# Nanobody design against a Halieaceae hemerythrin-like protein

The target was a hemerythrin-like domain-containing protein from Halieaceae.

Target sequence: MSIARGTATVNGTAVRPSSSQLIWQETQHQRLFELLDALAGEAELGEVLTELHRYAEEHFALEEAYMEALAFPERAPHCRAHEKFRAQLAEIDASNISDSAVREMTAMFLREWLTRHIYGIDKTLEAFILASDLK

Starting nanobody, numbered sequentially along its chain: QVQLVESGGGLVQPGGSLRLSCAASGFTSSLIFMNWYRQVPGQGLEWVTSILTESVTAYADSVKGRFTVSRDNPKSTVSLQMNSLKPEDTGVYYCMAQGLRRNFPDHWGQGTQVTVSS

Folding the sequences together gives this model.
């Protein structure tokens, strides 16, 4: 159970569907999934969690800036989804997930959440941005 | 004042089934692993299964295919369906809550006895 359903490693050509036509969004989504793969593996936990917190915040902040600048109609529920993820990340401490089974299960949970978000409500935001002058 | 109360233990013949329940209350965190452990006579504590969500579970090799863990978040209960029981499954089964947040200590129930015997 190393990879979430419908996804594969970056080395698996075209096995994880493109998440966005926006280069910045696609790049950030790819990095987030790479960090979750590292969380499930043997990478140094403190470093991976620190990077995950930082990169998730950068990603969400950029999307939120677009939503505000464009007056995105579904900004409120989208921001609420981001806040839920932020809160869940804040509940994860390296000292409590050092066991490999716990790491893997935690990564699976976060990956399922991100997959639903990225291929779900992020698609609506993507389309809205692509239709605007702010691309 | 986290409380965990196990129930559903009992005496059953080999090949039989039992369903254990763990009623949980008093949590201040939404991201909690619920675990089942068992104390087998003459041996230490043995991990049986863990559940974080209904889709994120793990099982010890000795129980895979026979035991199923599930979670009912509205009712704050975790259940362990035990099928095809064997004498070696005999023991005291404990529910344990493990938070992922700093300064959330492990919380243990009192245990429920499962006896598989002719």
């Amino acid at each position: 159970m190393s990879i979430a359903r419908g996804t594969a490693t970056v080395n698996g050509t075209a096995v994880r569907p493109s998440s966005s036509q926006l280069i910045w969004q696609e790049t950030q989504h790819q990095r987030l999934f790479e960090l979750l793969d590292a969380l499930a593996g043997e990478a140094e936990l403190g470093e991976v969690l620190t990077e995950l917190h930082r990169y998730a915040e950068e990603h969400f902040a950029l999307e939120e800036a677009y939503m505000e600048a464009l007056a995105f109609p579904e900004r409120a529920p989208h921001c609420r989804a981001h806040e839920k993820f932020r809160a869940q990340l804040a509940e994860i401490d390296a000292s409590n997930i050092s066991d490999s089974a716990v790491r893997e299960m935690t990564a699976m949970f976060l990956r399922e959440w991100l997959t639903r978000h990225i291929y779900g409500i992020d698609k609506t935001l993507e389309a809205f941005i692509l239709a605007s002058d702010l691309k | 004042q986290v409380q965990l109360v196990e129930s559903g233990g009992g005496l059953v013949q080999p090949g039989g089934s039992l369903r254990l329940s763990c009623a949980a209350s008093g949590f201040t965190s939404s991201l909690i692993f619920m675990n089942w452990y068992r104390q087998v006579p003459g041996q230490g504590l043995e991990w049986v299964t863990s559940i974080l969500t209904e889709s994120v579970t793990a099982y010890a090799d000795s129980v895979k295919g026979r035991f199923t863990v599930s979670r009912d978040n509205p009712k704050s209960t975790v259940s362990l369906q035990m099928n095809s029981l064997k004498p070696e499954d005999t023991g005291v089964y404990y529910c344990m809550a493990q938070g992922l947040r700093r300064n959330f200590p492990d919380h243990w129930g009192q245990g429920t006895q499962v006896t598989v015997s002719s």

Every structure and binding outcome described here was predicted by computation, and none was measured.

## V56I and A58R

The design combining V56I and A58R in CDR2 outperformed the starting nanobody in silico by a wide margin and became the baseline. V56 had packed against target M105, M108 and F109, and the slightly larger isoleucine kept this hydrophobic patch while also reaching target E112. R58 retained alanine's contact with target M105 and extended to target A101. Fuller coverage of this helix probably helped, although neither mutation could be credited alone.

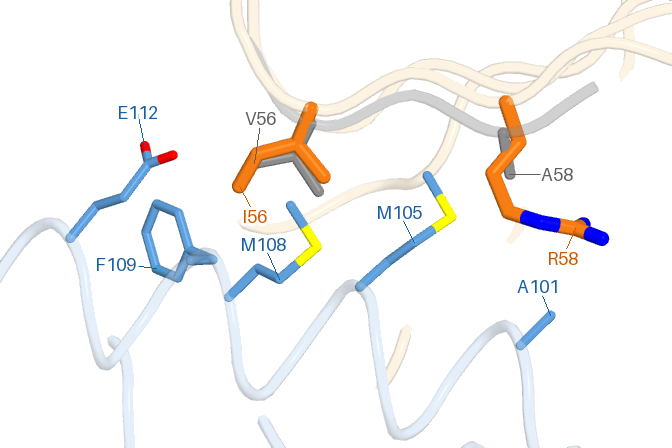
V56I and A58R with target A101, M105, M108, F109 and E112, showing old side chains in gray, new ones in orange and target residues in blue. The close-ups each come from a single predicted structure, whose polar contacts are dashed; the text goes by what most predictions agree on, which may be fewer bonds.

## I56N and R58I

The calculation strongly disfavored I56N with R58I. No reliable binding arrangement emerged, so the new contacts were unknown. A polar amide plausibly suited target M105, M108 and F109 less well than isoleucine had, but the loss of the binder's R58 may also have mattered.

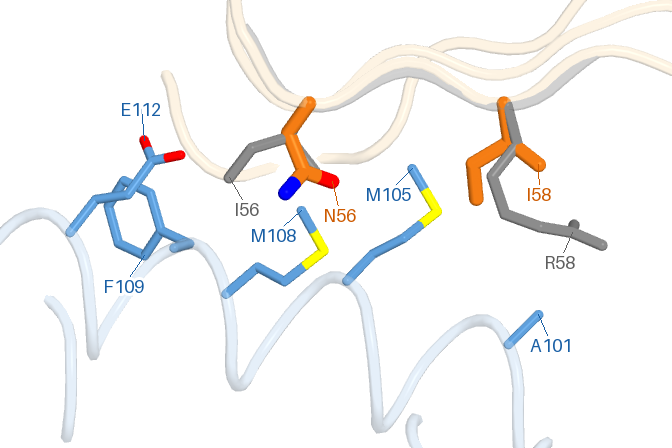
I56N and R58I laid onto the earlier pose, with target A101, M105, M108, F109 and E112.

## S55L and R101Y

S55L in CDR2 and R101Y in CDR3 together underperformed the baseline badly in silico. Binder S55 had hydrogen-bonded to target E112, while R101 had rested against target E91 and made backbone hydrogen bonds with E91 and N96. The variant could not be placed with confidence. Leucine lacks serine's hydroxyl, which offered a possible explanation without ruling out a cost from the tyrosine.

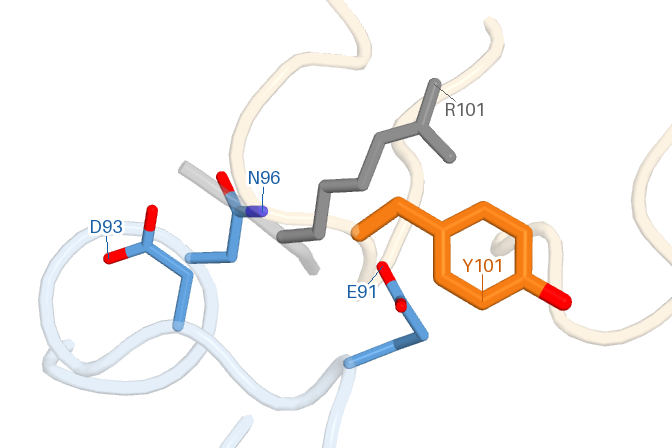
R101Y with target E91, D93 and N96.

## S55H and I56V

Pairing S55H with the reversion I56V gave a design that the calculation disfavored. H55 preserved the hydrogen bond to target E112 and also packed against it, whereas V56 lost E112 and kept target M105, M108 and F109. Binder R58 gained a salt bridge to target E104, which did not rescue the design. The result was consistent with a preference for isoleucine at 56, though histidine may have carried its own penalty.

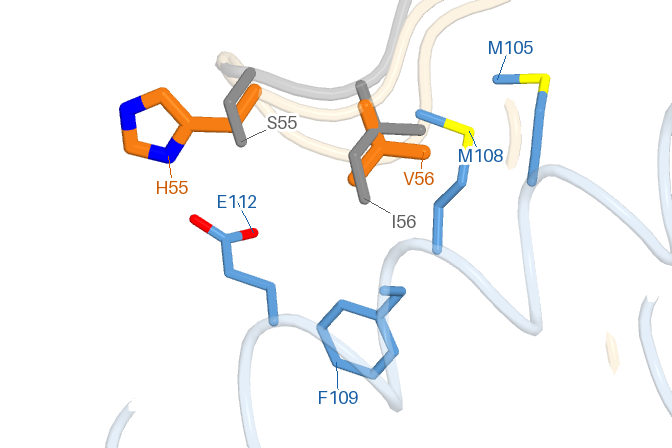
I56V and S55H beside target M105, M108, F109 and E112.

## R101F

On its own, R101F was strongly disfavored by the calculation. Arginine had lain against target E91, with backbone hydrogen bonds to E91 and N96, and the mutant gave no dependable complex for comparison. Removing a positive charge near the target's acidic E91 and D93 may have been costly in this baseline.

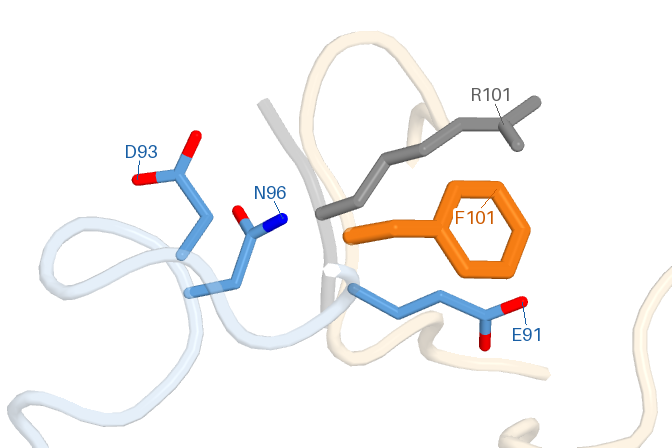
R101F near target E91, D93 and N96.

## L31T and R102T

The design carrying L31T in CDR1 and R102T in CDR3 greatly underperformed in silico. In the baseline, L31 touched target I92 and F109 and made a backbone hydrogen bond to E91, while R102 formed a salt bridge with target D93. The mutant's placement was uncertain. Threonine has neither leucine's hydrophobic reach nor arginine's charge, so either mutation could have been responsible.

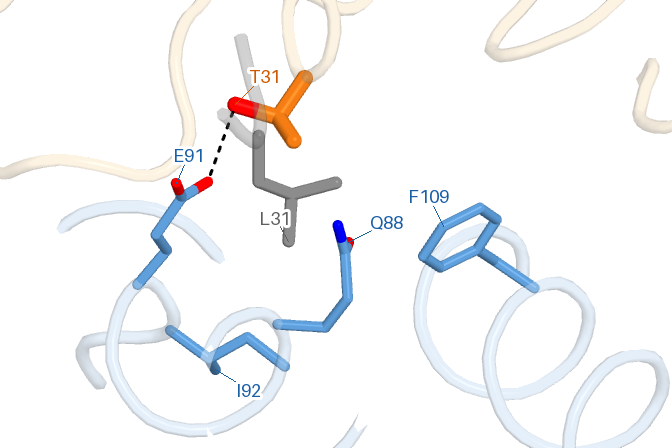
L31T with target Q88, E91, I92 and F109.

## I56P

I56P alone underperformed the baseline by a large margin in silico. Isoleucine had covered target M105, M108, F109 and E112, and no trustworthy binding mode was found with proline. Its ring restricts the backbone and removes an amide hydrogen, so it may have distorted CDR2 as well as giving up packing.

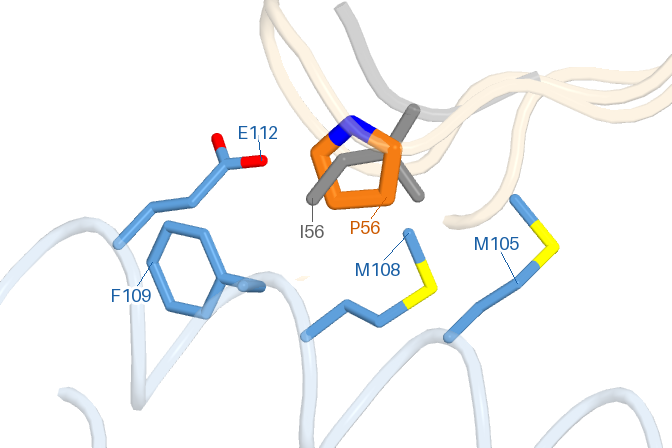
I56P beside target M105, M108, F109 and E112.

## F33L and I56F

The calculation heavily disfavored F33L in CDR1 combined with I56F. Binder F33 had contacted target V102 and M105, next to the patch covered by I56, but the new side chains could not be located reliably on the target. Both mutations kept hydrophobic character, which suggested that shape mattered at one or both sites.

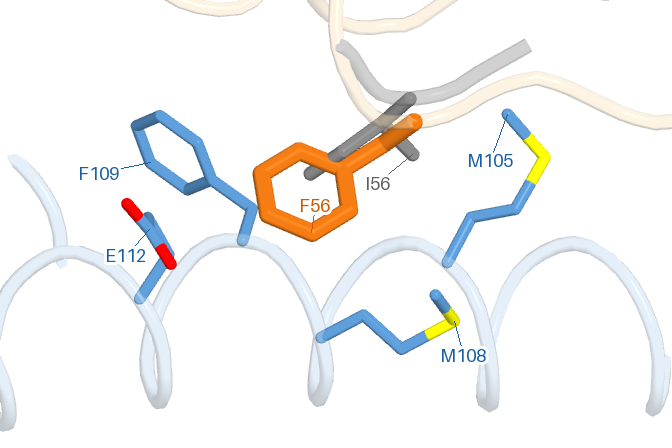
I56F with target M105, M108, F109 and E112.

## S30R and F33L

With S30R and F33L, both in CDR1, the design underperformed severely in silico. S30 had hydrogen-bonded to target E91 through both backbone and side chain, and F33 had sat against target V102 and M105. The modelled complex was too uncertain to interpret. A second poor result cast suspicion on F33L, but it was never tested alone, and a bulky arginine could equally have disturbed the bonds to E91.

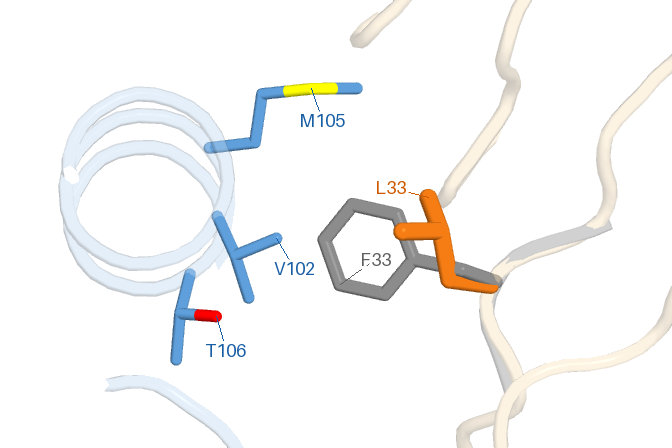
F33L laid onto the earlier pose, with target V102, M105 and T106.

## T57Y

T57Y in CDR2 performed about level with the baseline in silico and was not carried forward. Threonine and tyrosine each only grazed target M105. Although it lay between the binder's I56 and R58, this position seemed to contribute little to the interface.

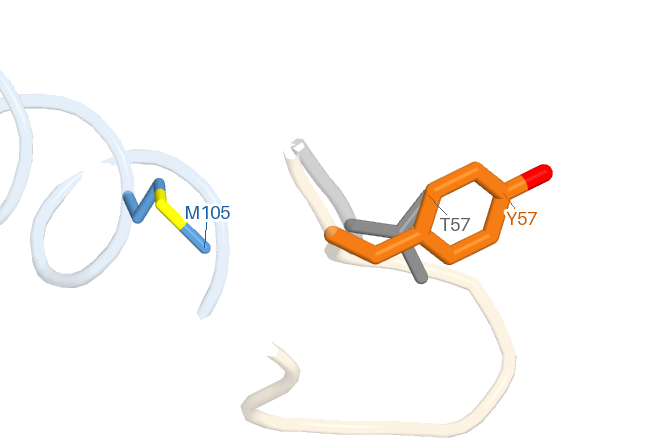
T57Y with target M105.

## S29N and T57V

S29N in CDR1, together with T57V, was disfavored by the calculation. S29 had hydrogen-bonded to target E91, whereas N29 hardly reached it, and binder S30 also lost its backbone bond to E91. V57 remained at the fringe of target M105, and binder L52 gained contact with that methionine. The weakened hydrogen bonding around E91 was the likelier cause, given how little changed at 57.

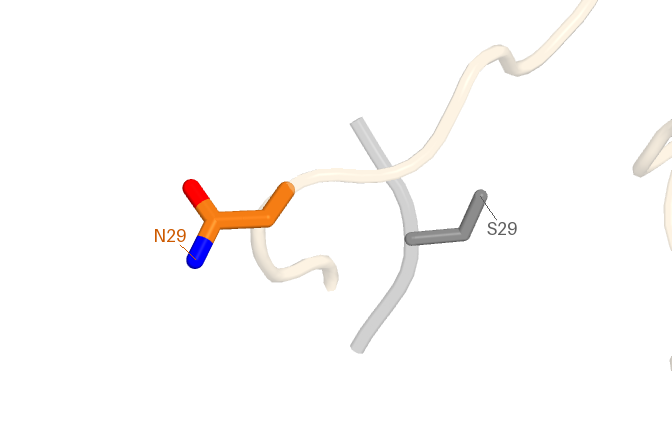
S29N with the old binder laid onto the new pose and no target residue close enough to be drawn.

## G99H and R101L

The CDR3 mutations G99H and R101L sharply underperformed in silico. G99 had only brushed target N96, while R101 had engaged target E91 and N96, and the variant had no well-defined position on the target. Replacing glycine may have crowded or reshaped the loop, an effect that could not be separated from the loss of arginine.

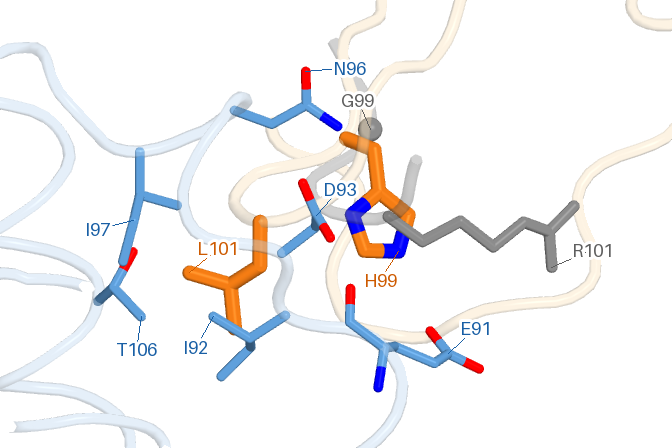
R101L and G99H laid onto the earlier pose, with target E91, I92, D93, N96, I97 and T106.

## R101H

The calculation strongly disfavored the single mutation R101H. Whether the packing against target E91 and the backbone bonds to E91 and N96 survived was unclear, because the predicted arrangement was unreliable. Histidine is shorter than arginine and mostly neutral, and it may have supported this baseline's CDR3 less well beside the target's acidic residues.

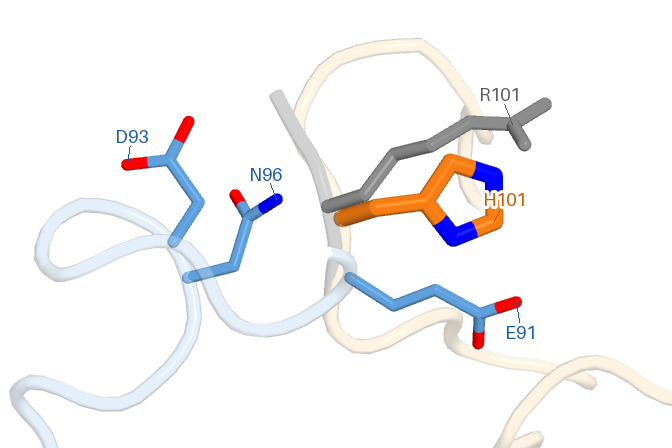
R101H near target E91, D93 and N96.

## S29A and L31T

Combining S29A with L31T produced a design that fell far short of the baseline in silico. Alanine removed the hydroxyl that had bonded to target E91, and threonine shortened the side chain that had reached target I92 and F109. No convincing complex was predicted. Both designs containing L31T fared poorly, which hinted at a role for leucine without isolating it.

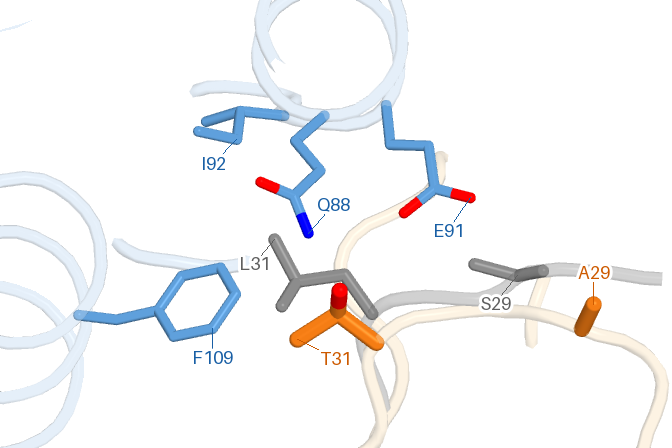
L31T and S29A with target Q88, E91, I92 and F109.

## S55V and I56Y

S55V with I56Y was heavily disfavored by the calculation. Valine could not reproduce serine's side-chain hydrogen bond to target E112, and tyrosine introduced a large ring where isoleucine had fitted against target M105, M108 and F109. The new contacts could not be established, so lost hydrogen bonding and crowding both remained possible causes.

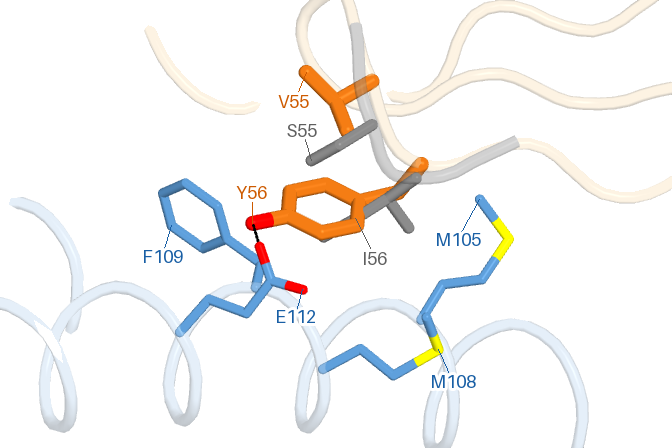
I56Y and S55V beside target M105, M108, F109 and E112.

## F33I

F33I outperformed the baseline in silico and was carried forward with V56I and A58R. Isoleucine contacted target V102 and M105, just as phenylalanine had. Elsewhere, binder L52 gained contact with M105, and a backbone hydrogen bond to target N96 shifted from binder L100 to G99. The smaller, beta-branched side chain may have let neighboring residues settle around M105. Designs containing its isomer leucine had fared much worse, but each had carried another mutation.

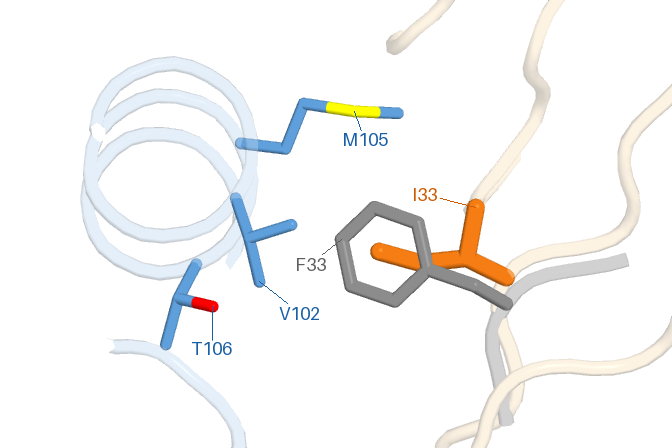
F33I with target V102, M105 and T106.

## L52F and R101F

The calculation favored L52F in CDR2 together with R101F, and this design became the baseline. F52 kept leucine's contacts with target M105 and F109, whose sulfur and aromatic ring both suit a phenyl group. F101 retained packing against target E91 and the backbone bond to N96, but lost the backbone bond to E91. Binder L31 traded contact with target I92 for E91, and G99 lost its bond to N96.

R101F had been strongly disfavored before I33 and F52 were present, so its effect apparently depended on context. Better packing around M105 may have compensated for it, but the contacts did not explain the reversal.

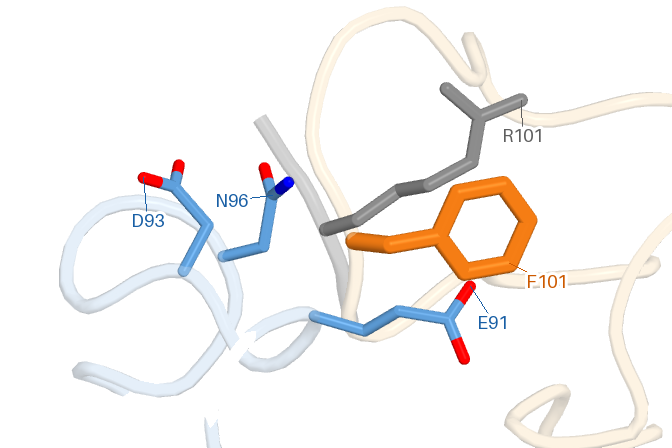
R101F with target E91, D93 and N96.

## The final design and what the target wants

The best design carried F33I, L52F, V56I, A58R and R101F. It far outperformed the starting nanobody in silico, and its interface was predicted with confidence.

Final sequence: QVQLVESGGGLVQPGGSLRLSCAASGFTSSLIIMNWYRQVPGQGLEWVTSIFTESITRYADSVKGRFTVSRDNPKSTVSLQMNSLKPEDTGVYYCMAQGLFRNFPDHWGQGTQVTVSS

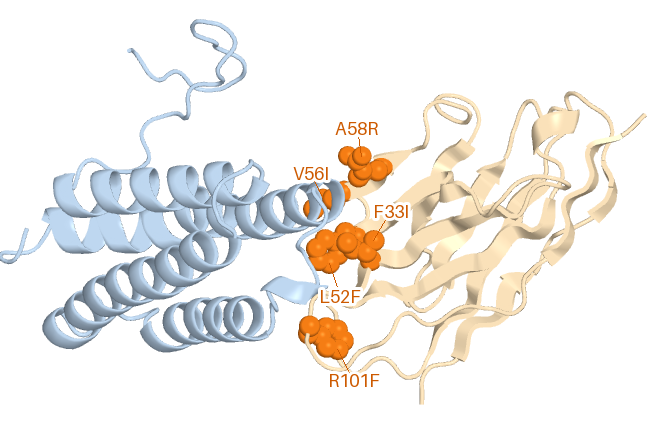
The whole final complex, with the target in pale blue, the binder in pale orange and side chains that differ from the start as orange spheres.

The predictions favored closely fitted hydrophobic coverage of the target helix bearing M105, M108 and F109. On the binder, this meant isoleucine at 33 and 56, with phenylalanine at 52 and arginine at 58, although only F33I was shown to help by itself. R58 covered target A101 and M105 and formed a salt bridge with E104, while binder position 57 offered no evident gain.

Around that patch, the favored designs kept small hydrogen-bonding side chains, with S29 facing target E91 and S55 facing target E112. They also retained a hydrophobic L31 against target F109, L100 against target I97 with a backbone bond to D93, and a positively charged R102 beside D93.

The predictions disfavored proline at binder position 56. They also disfavored paired mutations that included asparagine or an aromatic residue at 56, threonine at 31, leucine at 33, or replacement of S29 or S55. At 101, they favored keeping arginine, except when phenylalanine was accompanied by I33 and F52.